# A helical minibinder against a MerR regulator

The binder covers a largely helical surface on a DNA-binding transcriptional regulator of the MerR family, from Actinomycetes. An asparagine and a tyrosine lie in this patch among several arginines, with loops adding another tyrosine and a lysine. The structures are computed, and every verdict on binding is a prediction drawn from a modeled interface, with nothing measured.

Target sequence: MAWSTRELAELAGTTVNTVRYYHRVGLLEEPGRRSNGYKEYGPQELARLVRIRRLVELGVPLARIGSDGAVLPETLRQVDADLAADIERLNRARTGIAAILRGSAGLEGVCPESHPGPGAPRQPFSKPIGAGG

Starting binder, 87 residues: SGEEEQEAEPKKLIKILDKIDEKLESPDKKEAKEGADEALRIFVKYMKAGNKVNALLTRDVLEDAREYEQVREYVEEVLKKMAKIAQ

Computed backbone of the complex, before any changes:
């Protein structure tokens, strides 16, 4: 079973130029070519690309992914710890919104005085949490 | 703060290059040549900025575009220009 670069990218849920980027930075080995010069990818290349894509989507830095898709367990533990911290931050944001909505619901006409006091960190949200894509 | 953002995918560039690939594949020879010209401008931009990774990623698009027989000759001309700029 053999695929073009476009077919490989589609199967892995990514784009041709993401695949080219991985070649450029050494995450994927250059594949064999057909007699017409087209790149030809096999099942081993697909499995490696899928593994890399999954790790990237989990938040693993590309620099921590080996050329064979290997990742140290320590790196995975660090990514998990970072995700846990993000979850806590997001939960605090949800709690803050709930308090605002409770005080501003308007059913009783009361100003929201149950808000957390001043002095909280000014960035309740980070950059978008994962692209919607 | 080190240079660890260099490990991140250059998502904006990748989207632009994906559109260039579509132009290069076009049976409309004019549109395909426009794609190659756009790639050249992007290559020059990144070479001037010292971003070799992005410049070479852009060149890779044209190296693969040799597959498209209808534009191959023009692509080879642009690749020669890129090689001179890189000297």
């Amino acid at each position: 079973m053999a695929w073009s670069t476009r077919e490989l990218a589609e199967l892995a849920g990514t784009t041709v130029n993401t695949v080219r980027y991985y070649h450029r930075v050494g995450l994927l080995e250059e594949p064999g070519r057909r007699s017409n010069g087209y790149k030809e990818y096999g099942p081993q290349e697909l499995a490696r690309l899928v593994r890399i894509r999954r790790l990237v989507e989990l938040g693993v830095p590309l620099a921590r992914i080996g050329s064979d898709g290997a990742v140290l367990p320590e790196t995975l533990r660090q990514v998990d710890a970072d995700l846990a911290a993000d979850i806590e931050r997001l939960n605090r944001a949800r709690t803050g919104i709930a308090a605002i909505l409770r005080g501003s619901a308007g059913l009783e006409g009361v100003c929201p005085e149950s808000h957390p006091g001043p002095g909280a960190p000014r960035q309740p949200f980070s950059k978008p949490i994962g692209a919607g894509g | 703060s080190g240079e660890e953002e260099q490990e991140a995918e250059p998502k904006k560039l990748i989207k632009i290059l994906d559109k260039i690939d579509e132009k290069l594949e076009s049976p409309d020879k004019k549109e395909a040549k426009e794609g190659a010209d756009e790639a050249l401008r992007i290559f020059v931009k990144y070479m001037k900025a010292g971003n070799k990774v992005n410049a070479l990623l852009t060149r890779d698009v044209l190296e693969d575009a040799r597959e498209y027989e209808q534009v191959r000759e023009y692509v080879e001309e642009v690749l020669k220009k890129m090689a001179k700029i890189a000297q």

The binder uses its first and third helices. On helix 1, E9 and P10 meet target Y21, while I14, L17, D18 and D21 gather around target N17, and E25 pairs with target R6. On helix 3, L57 rests against target R20 and Y21, D60 pairs with target R24, and D64 pairs with target R20 and K39. Each mutant is built on the current lead, initially this design, and compared with it.

## The face around target N17, R20 and Y21

The first mutant combines K12R, L57F and V61N. Binder K12 has no steady contact with the target, L57 lies against target R20 and Y21, and V61 touches target R20. Together the changes are predicted to impair binding severely. No reliable docked arrangement emerges, so there are no new contacts to interpret, and the three changes cannot be told apart.

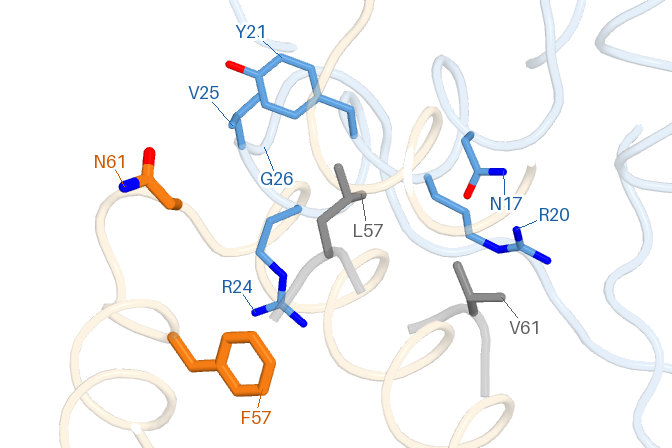
L57F and V61N, overlaid on the earlier design's pose near target N17, R20, Y21 and R24, with old side chains gray, new ones orange and target residues blue. Here and below, any dashes link polar atoms that lie close in one sampled model; the text goes by what most predictions agree on, which may be fewer bonds.

Again from the starting design come D18N, N54L and L57F. Binder D18 hydrogen-bonds to target T15 and N17, N54 makes no lasting contact, and L57 sits on target R20 and Y21. This set is predicted to improve binding, and it becomes the current lead. The new N18 keeps the bond to target N17, L54 reaches target Y21, and F57 spreads across target N17, R20, Y21 and R24. Further along, binder E3 and E7 settle against target P61 and E3 pairs with target R64, while binder E9 lets go of target Y21 and Y22. More nonpolar surface against the tyrosine ring and the arginine stems is a plausible explanation, though no single change can take the credit.

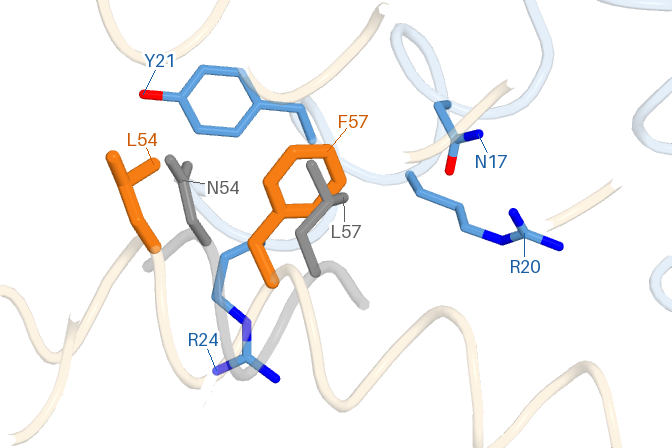
L57F and N54L beside target N17, R20, Y21 and R24.

Next, I14Y, N18Y and F57Y place tyrosines along this face. In the current lead, I14 leans on target N17, N18 hydrogen-bonds to it, and F57 covers the patch from target N17 to R24. The prediction is that binding is greatly impaired, and the model finds no convincing placement for the binder. Crowding near target N17 is possible, as is a poorly accommodated hydroxyl at binder position 57.

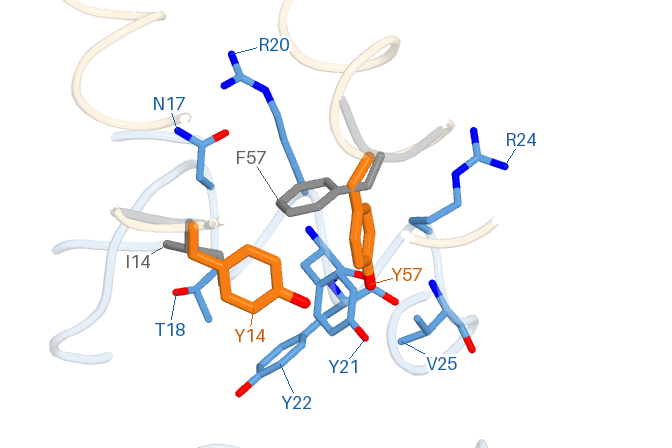
F57Y and I14Y, superimposed on the earlier design's pose near target N17, R20, Y21 and R24.

V61N by itself replaces a valine that only grazes target N17 and R20. It is predicted to impair binding sharply, even though the asparagine gains a hydrogen bond to target N17 and binder N18 now touches target T15. Those contacts do not explain the loss. Perhaps the amide gives up more in leaving water than one bond repays, and asparagine is also a poor helix former. This change may have contributed to the first mutant's result.

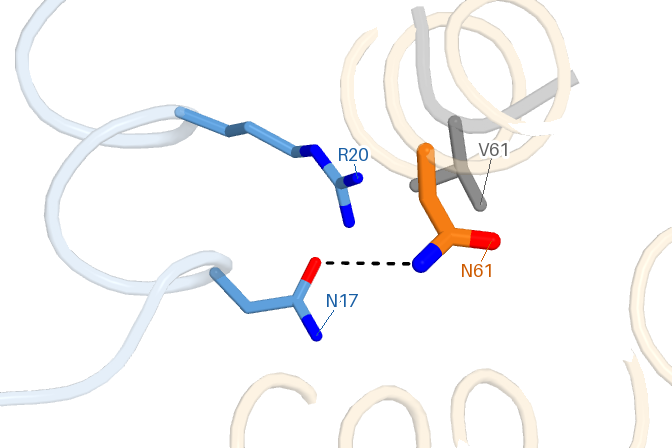
V61N next to target N17 and R20.

D64Q takes the charge from a binder aspartate that lies against target R20 and forms salt bridges with both R20 and K39. The model predicts that this impairs binding. Glutamine still touches target R20, and binder V61 closes on target N17, but the salt bridges are gone. A neutral amide probably cannot stand in for a carboxylate between two positive groups.

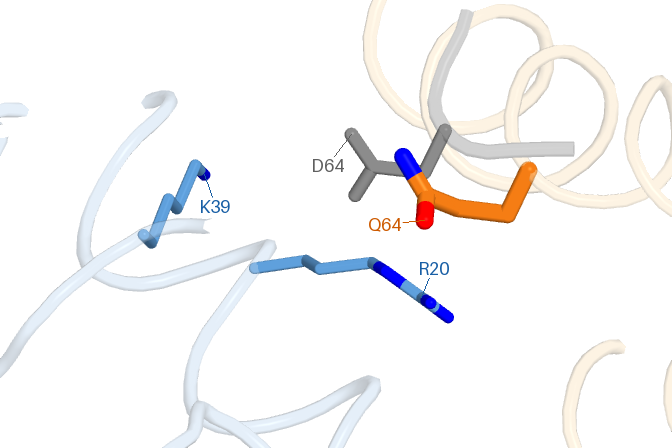
D64Q with target R20 and K39.

## Helix 1 along the target

L17F enlarges a binder leucine that just brushes target N17. Binding is predicted to be heavily impaired. Locally the fit looks closer, with the ring against target N17 and a backbone hydrogen bond to it. However, binder E3 loses target P61 and R64, and binder E7 loses its bond to the backbone of target L62. The ring may shift the helix enough to loosen its far end.

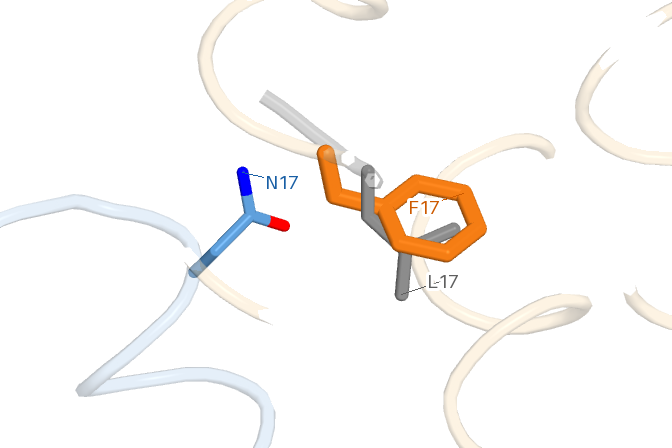
L17F beside target N17.

Another mutant carries E7V, L17Y and F57Y. Binder E7 rests on target P61 and L62 and bonds to the L62 backbone, L17 skims target N17, and F57 lies over target N17, R20, Y21 and R24. A large impairment of binding is predicted, with no dependable model of the complex. Valine cannot make the glutamate's side-chain hydrogen bond, and position 17 again receives a ring, but either is only a candidate cause.

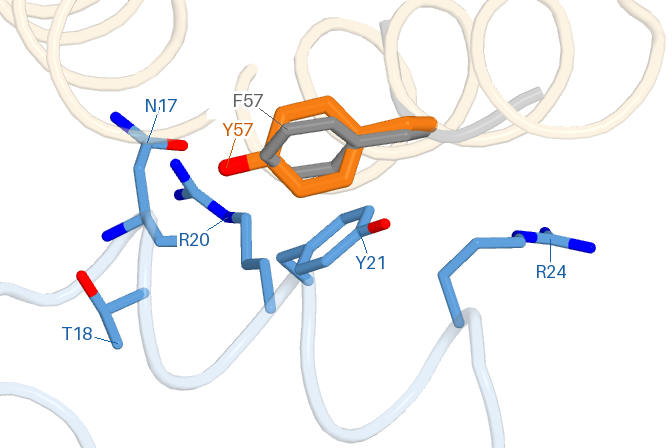
F57Y, laid onto the earlier design's pose among target N17, T18, R20, Y21 and R24.

I14T, N18K and E25Q alter, respectively, the binder's packing on target N17, a hydrogen bond to that residue, and the salt bridge to target R6. The trio is predicted to impair binding badly. T14 stays in contact, but K18 hardly reaches target N17 and Q25 hardly reaches target R6. Binder E3 and E7 also come away from target P61, and E7 from the target L62 backbone. Although binder D60 picks up target R20 and K39, the mutant has shed polar links and added positive charge facing a basic surface, which likely costs more.

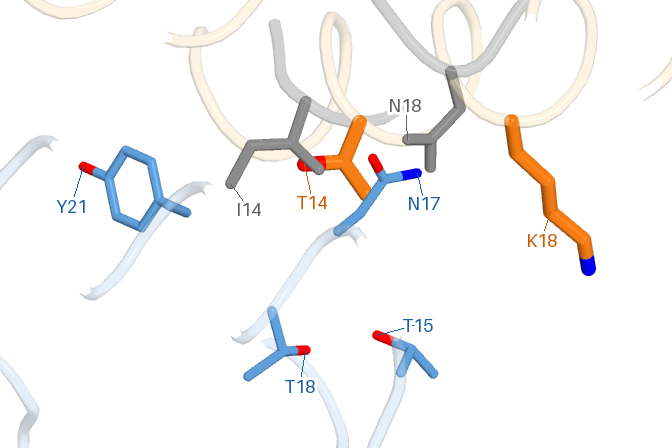
I14T and N18K near target T15, N17, T18 and Y21.

## The basic patch and the flanking contacts

On helix 3, L56I, V61P and D64M arrive together. Binder L56 lies against target R24, V61 lightly meets target N17 and R20, and D64 pairs with target R20 and K39. Here the model predicts strongly impaired binding. I56 and the new proline keep much the same contacts and binder N18 gains target T15, but M64 makes only a glancing contact with target R20. The lost salt bridges echo D64Q, and a proline within the helix could add strain.

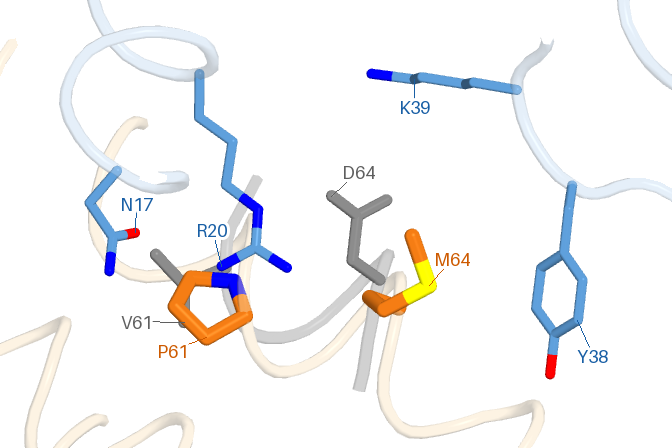
D64M and V61P facing target N17, R20, Y38 and K39.

E3S, D60E and E67W span the interface. Binder E3 touches target P61 and pairs with target R64, D60 pairs with target R24, and E67 rests on target Y38. The combination is predicted to impair binding drastically. Without a trustworthy docked structure, we cannot separate the lost charges from the longer acid or the bulky tryptophan.

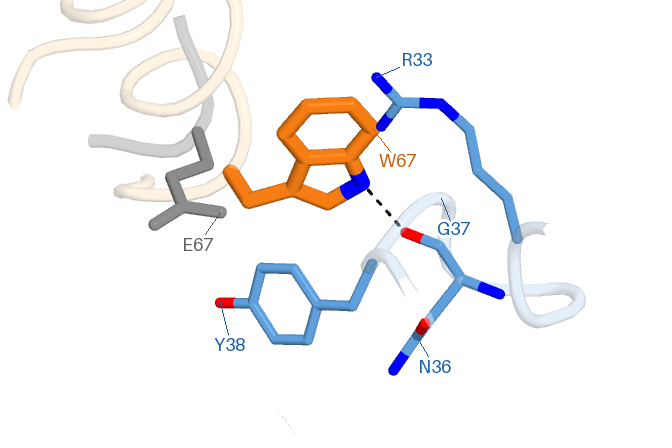
E67W near target R33, N36, G37 and Y38.

E7P, D21P and D60E each replace an acid. Binder E7 holds the target L62 backbone, D21 bonds to target N17 and pairs with target R20, and D60 pairs with target R24. Predicted binding is deeply impaired, and the binder has no well-defined position on the target. Proline lacks both a carboxylate and a backbone NH, so two of them probably remove polar contacts and distort helix 1 at once.

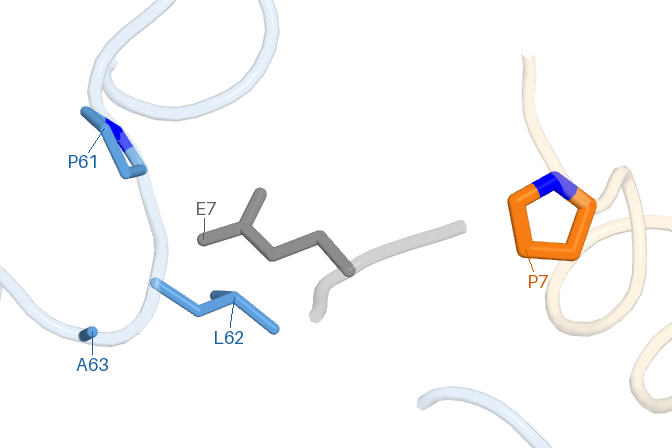
E7P, overlaid on the earlier design's pose by target P61, L62 and A63.

L62I changes a binder leucine on helix 3 that has no persistent target contact. It is predicted to leave binding essentially unchanged. Isoleucine makes no steady contact either, as expected for a conservative swap away from the interface, and the current lead keeps its leucine.

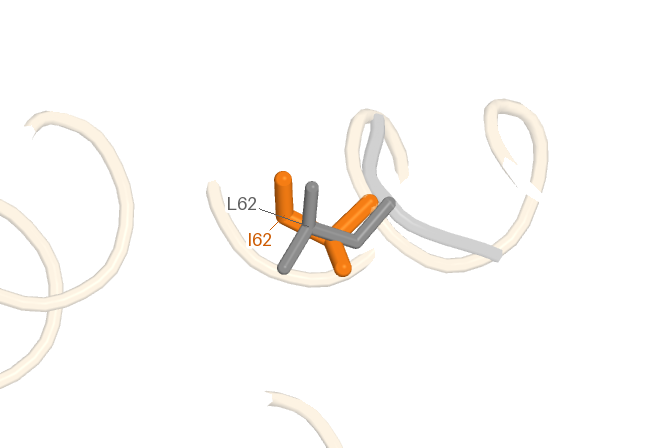
L62I on the binder, with no target residue close enough to be drawn.

## Around target Y21 and R24

P10A replaces a helix 1 proline that sits against target Y21. The change is predicted to improve binding, and this mutant becomes the current lead. Alanine keeps the tyrosine contact, while binder E3 moves from target P61 to A63. With so little difference in contacts, the benefit may come from the backbone: alanine restores an NH group and favors a regular helix while remaining small.

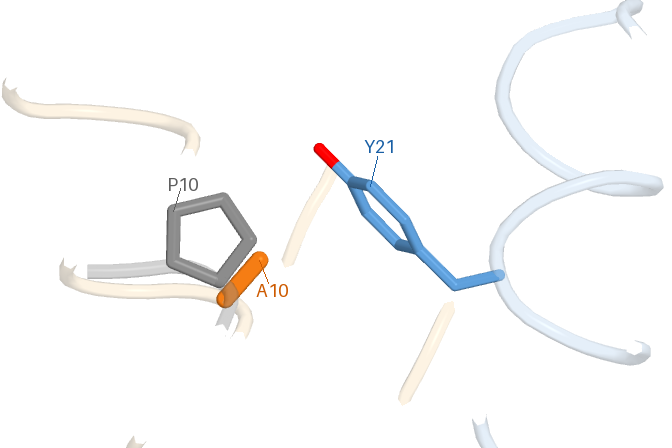
P10A against target Y21.

D60Y puts an aromatic residue in place of the binder aspartate paired with target R24. Impaired binding is the prediction. The tyrosine is well occupied, lying against target R20 and H23 and hydrogen-bonding to target E30 and K39. Binder I14 also gains target Y21, and binder R59 is no longer close to the like charge of target R24. Yet the salt bridge to R24 is lost, and apparently these gains do not replace it.

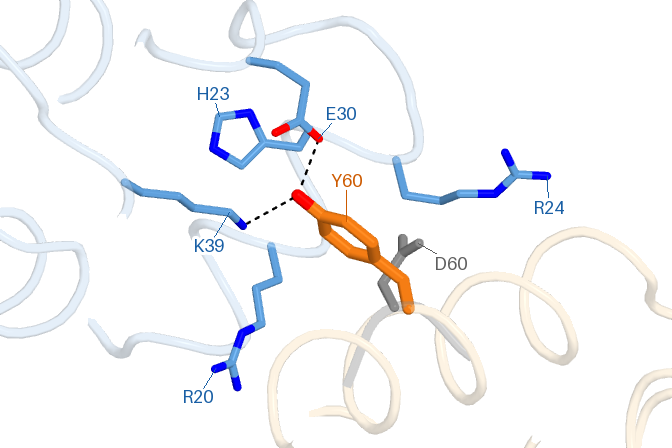
D60Y among target R20, H23, R24, E30 and K39.

The next mutant joins L17N, D60E and E67I. Binder L17 has only a faint contact with target N17, D60 pairs with target R24, and E67 lies on target Y38. These changes are predicted to impair binding. The binder's new asparagine packs against target N17 and makes a backbone hydrogen bond to it, and I67 keeps target Y38. E60 leaves target R24 to touch R20 and pair with K39, which brings it near the negative target E30. As with D60Y, giving up R24 is a plausible cost, here with added repulsion, although the other changes may contribute.

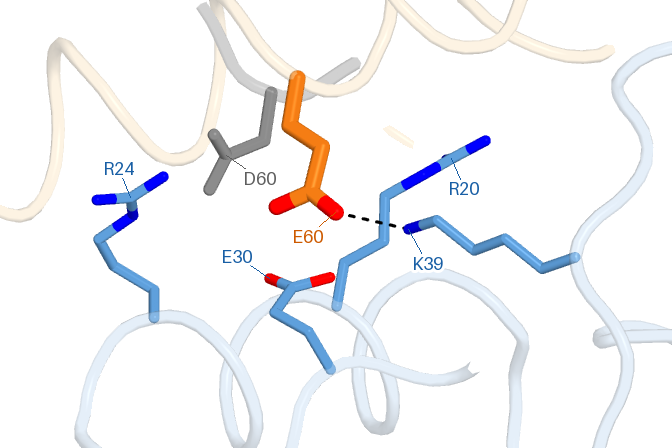
D60E with target R20, R24, E30 and K39.

## Target N17 and the patch at A63

N18L exchanges the binder asparagine that hydrogen-bonds to target N17 for a nonpolar residue of similar size. This is predicted to impair binding profoundly. Leucine scarcely touches target N17, and binder L54 loses target Y21, despite new contacts from binder I14 to target Y21 and from binder Y68 to target R6. The position seems to need a short hydrogen-bonding side chain, which also fits the mutants carrying lysine or tyrosine there.

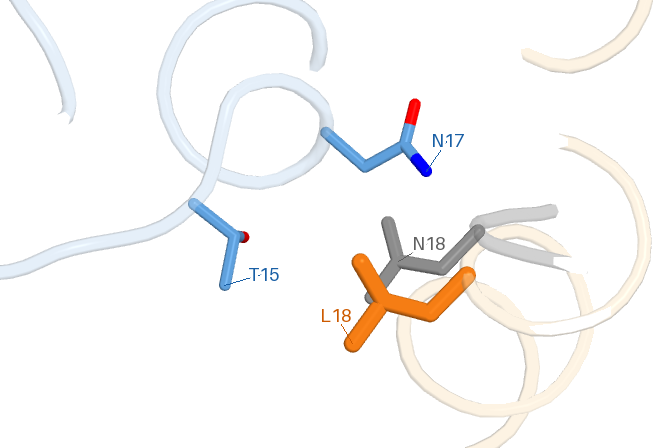
N18L beside target T15 and N17.

E3I replaces the binder glutamate that touches target A63 and pairs with target R64. No appreciable change in binding is predicted, so the current lead stays. Isoleucine retains the A63 contact without the salt bridge. That ion pair probably contributes little, perhaps because it is exposed to water near the end of the chain.

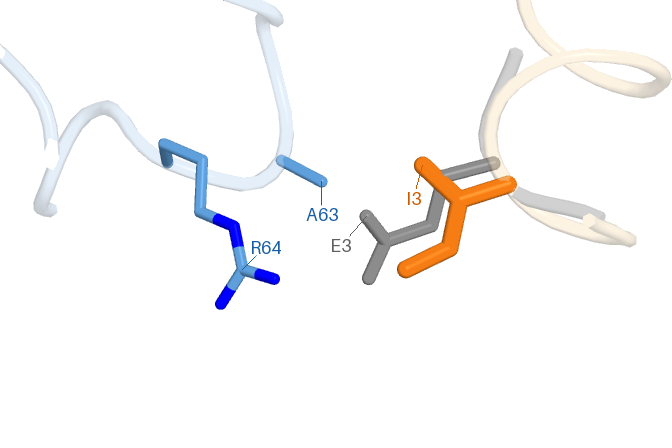
E3I next to target A63 and R64.

## What this target wants

The best design carries P10A, D18N, N54L and L57F. It is predicted to bind far better than the starting design, and its interface is modeled with confidence.

Final sequence: SGEEEQEAEAKKLIKILNKIDEKLESPDKKEAKEGADEALRIFVKYMKAGNKVLALFTRDVLEDAREYEQVREYVEEVLKKMAKIAQ

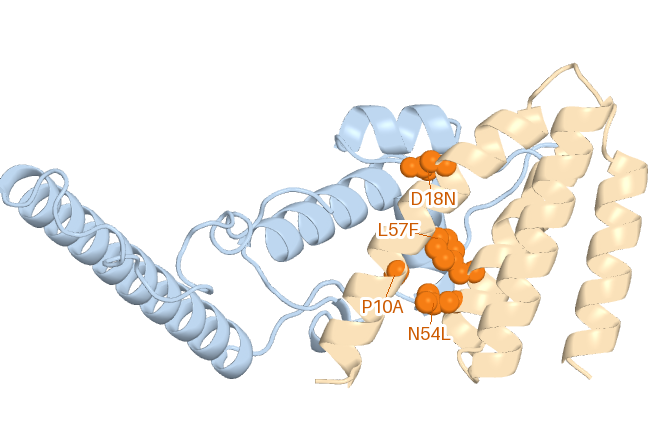
The whole final complex, with the target pale blue, the binder pale orange and side chains that differ from the start as orange spheres.

The predictions favor a nonpolar cover for target Y21 and the neighboring arginine stems. Binder A10, L54 and F57 supply it, although L54 and F57 are supported only as part of a combined change. Around target N17, the preferred arrangement has aliphatic residues at binder positions 14, 17 and 61, with hydrogen bonds from binder N18 and D21.

The target's positive charges call for well-placed acids. The clearest cases are binder D60 opposite target R24 and binder D64 between target R20 and K39, where every replacement tried gives weaker predicted binding. Binder D21 and E25 pair with target R20 and R6, and binder E7 holds the target L62 backbone, though none of these is tested alone. Binder positions 3 and 62 both tolerate isoleucine.

The predictions argue against a ring at binder position 17, asparagine at 61, loss of the hydrogen bond at 18, and a longer or neutral residue at 60. New prolines within the helices and tyrosine at 57 are also suspect, but they appear only alongside other changes. Extra contacts alone are a poor guide on this surface, since several mutants gain them while their predicted binding falls.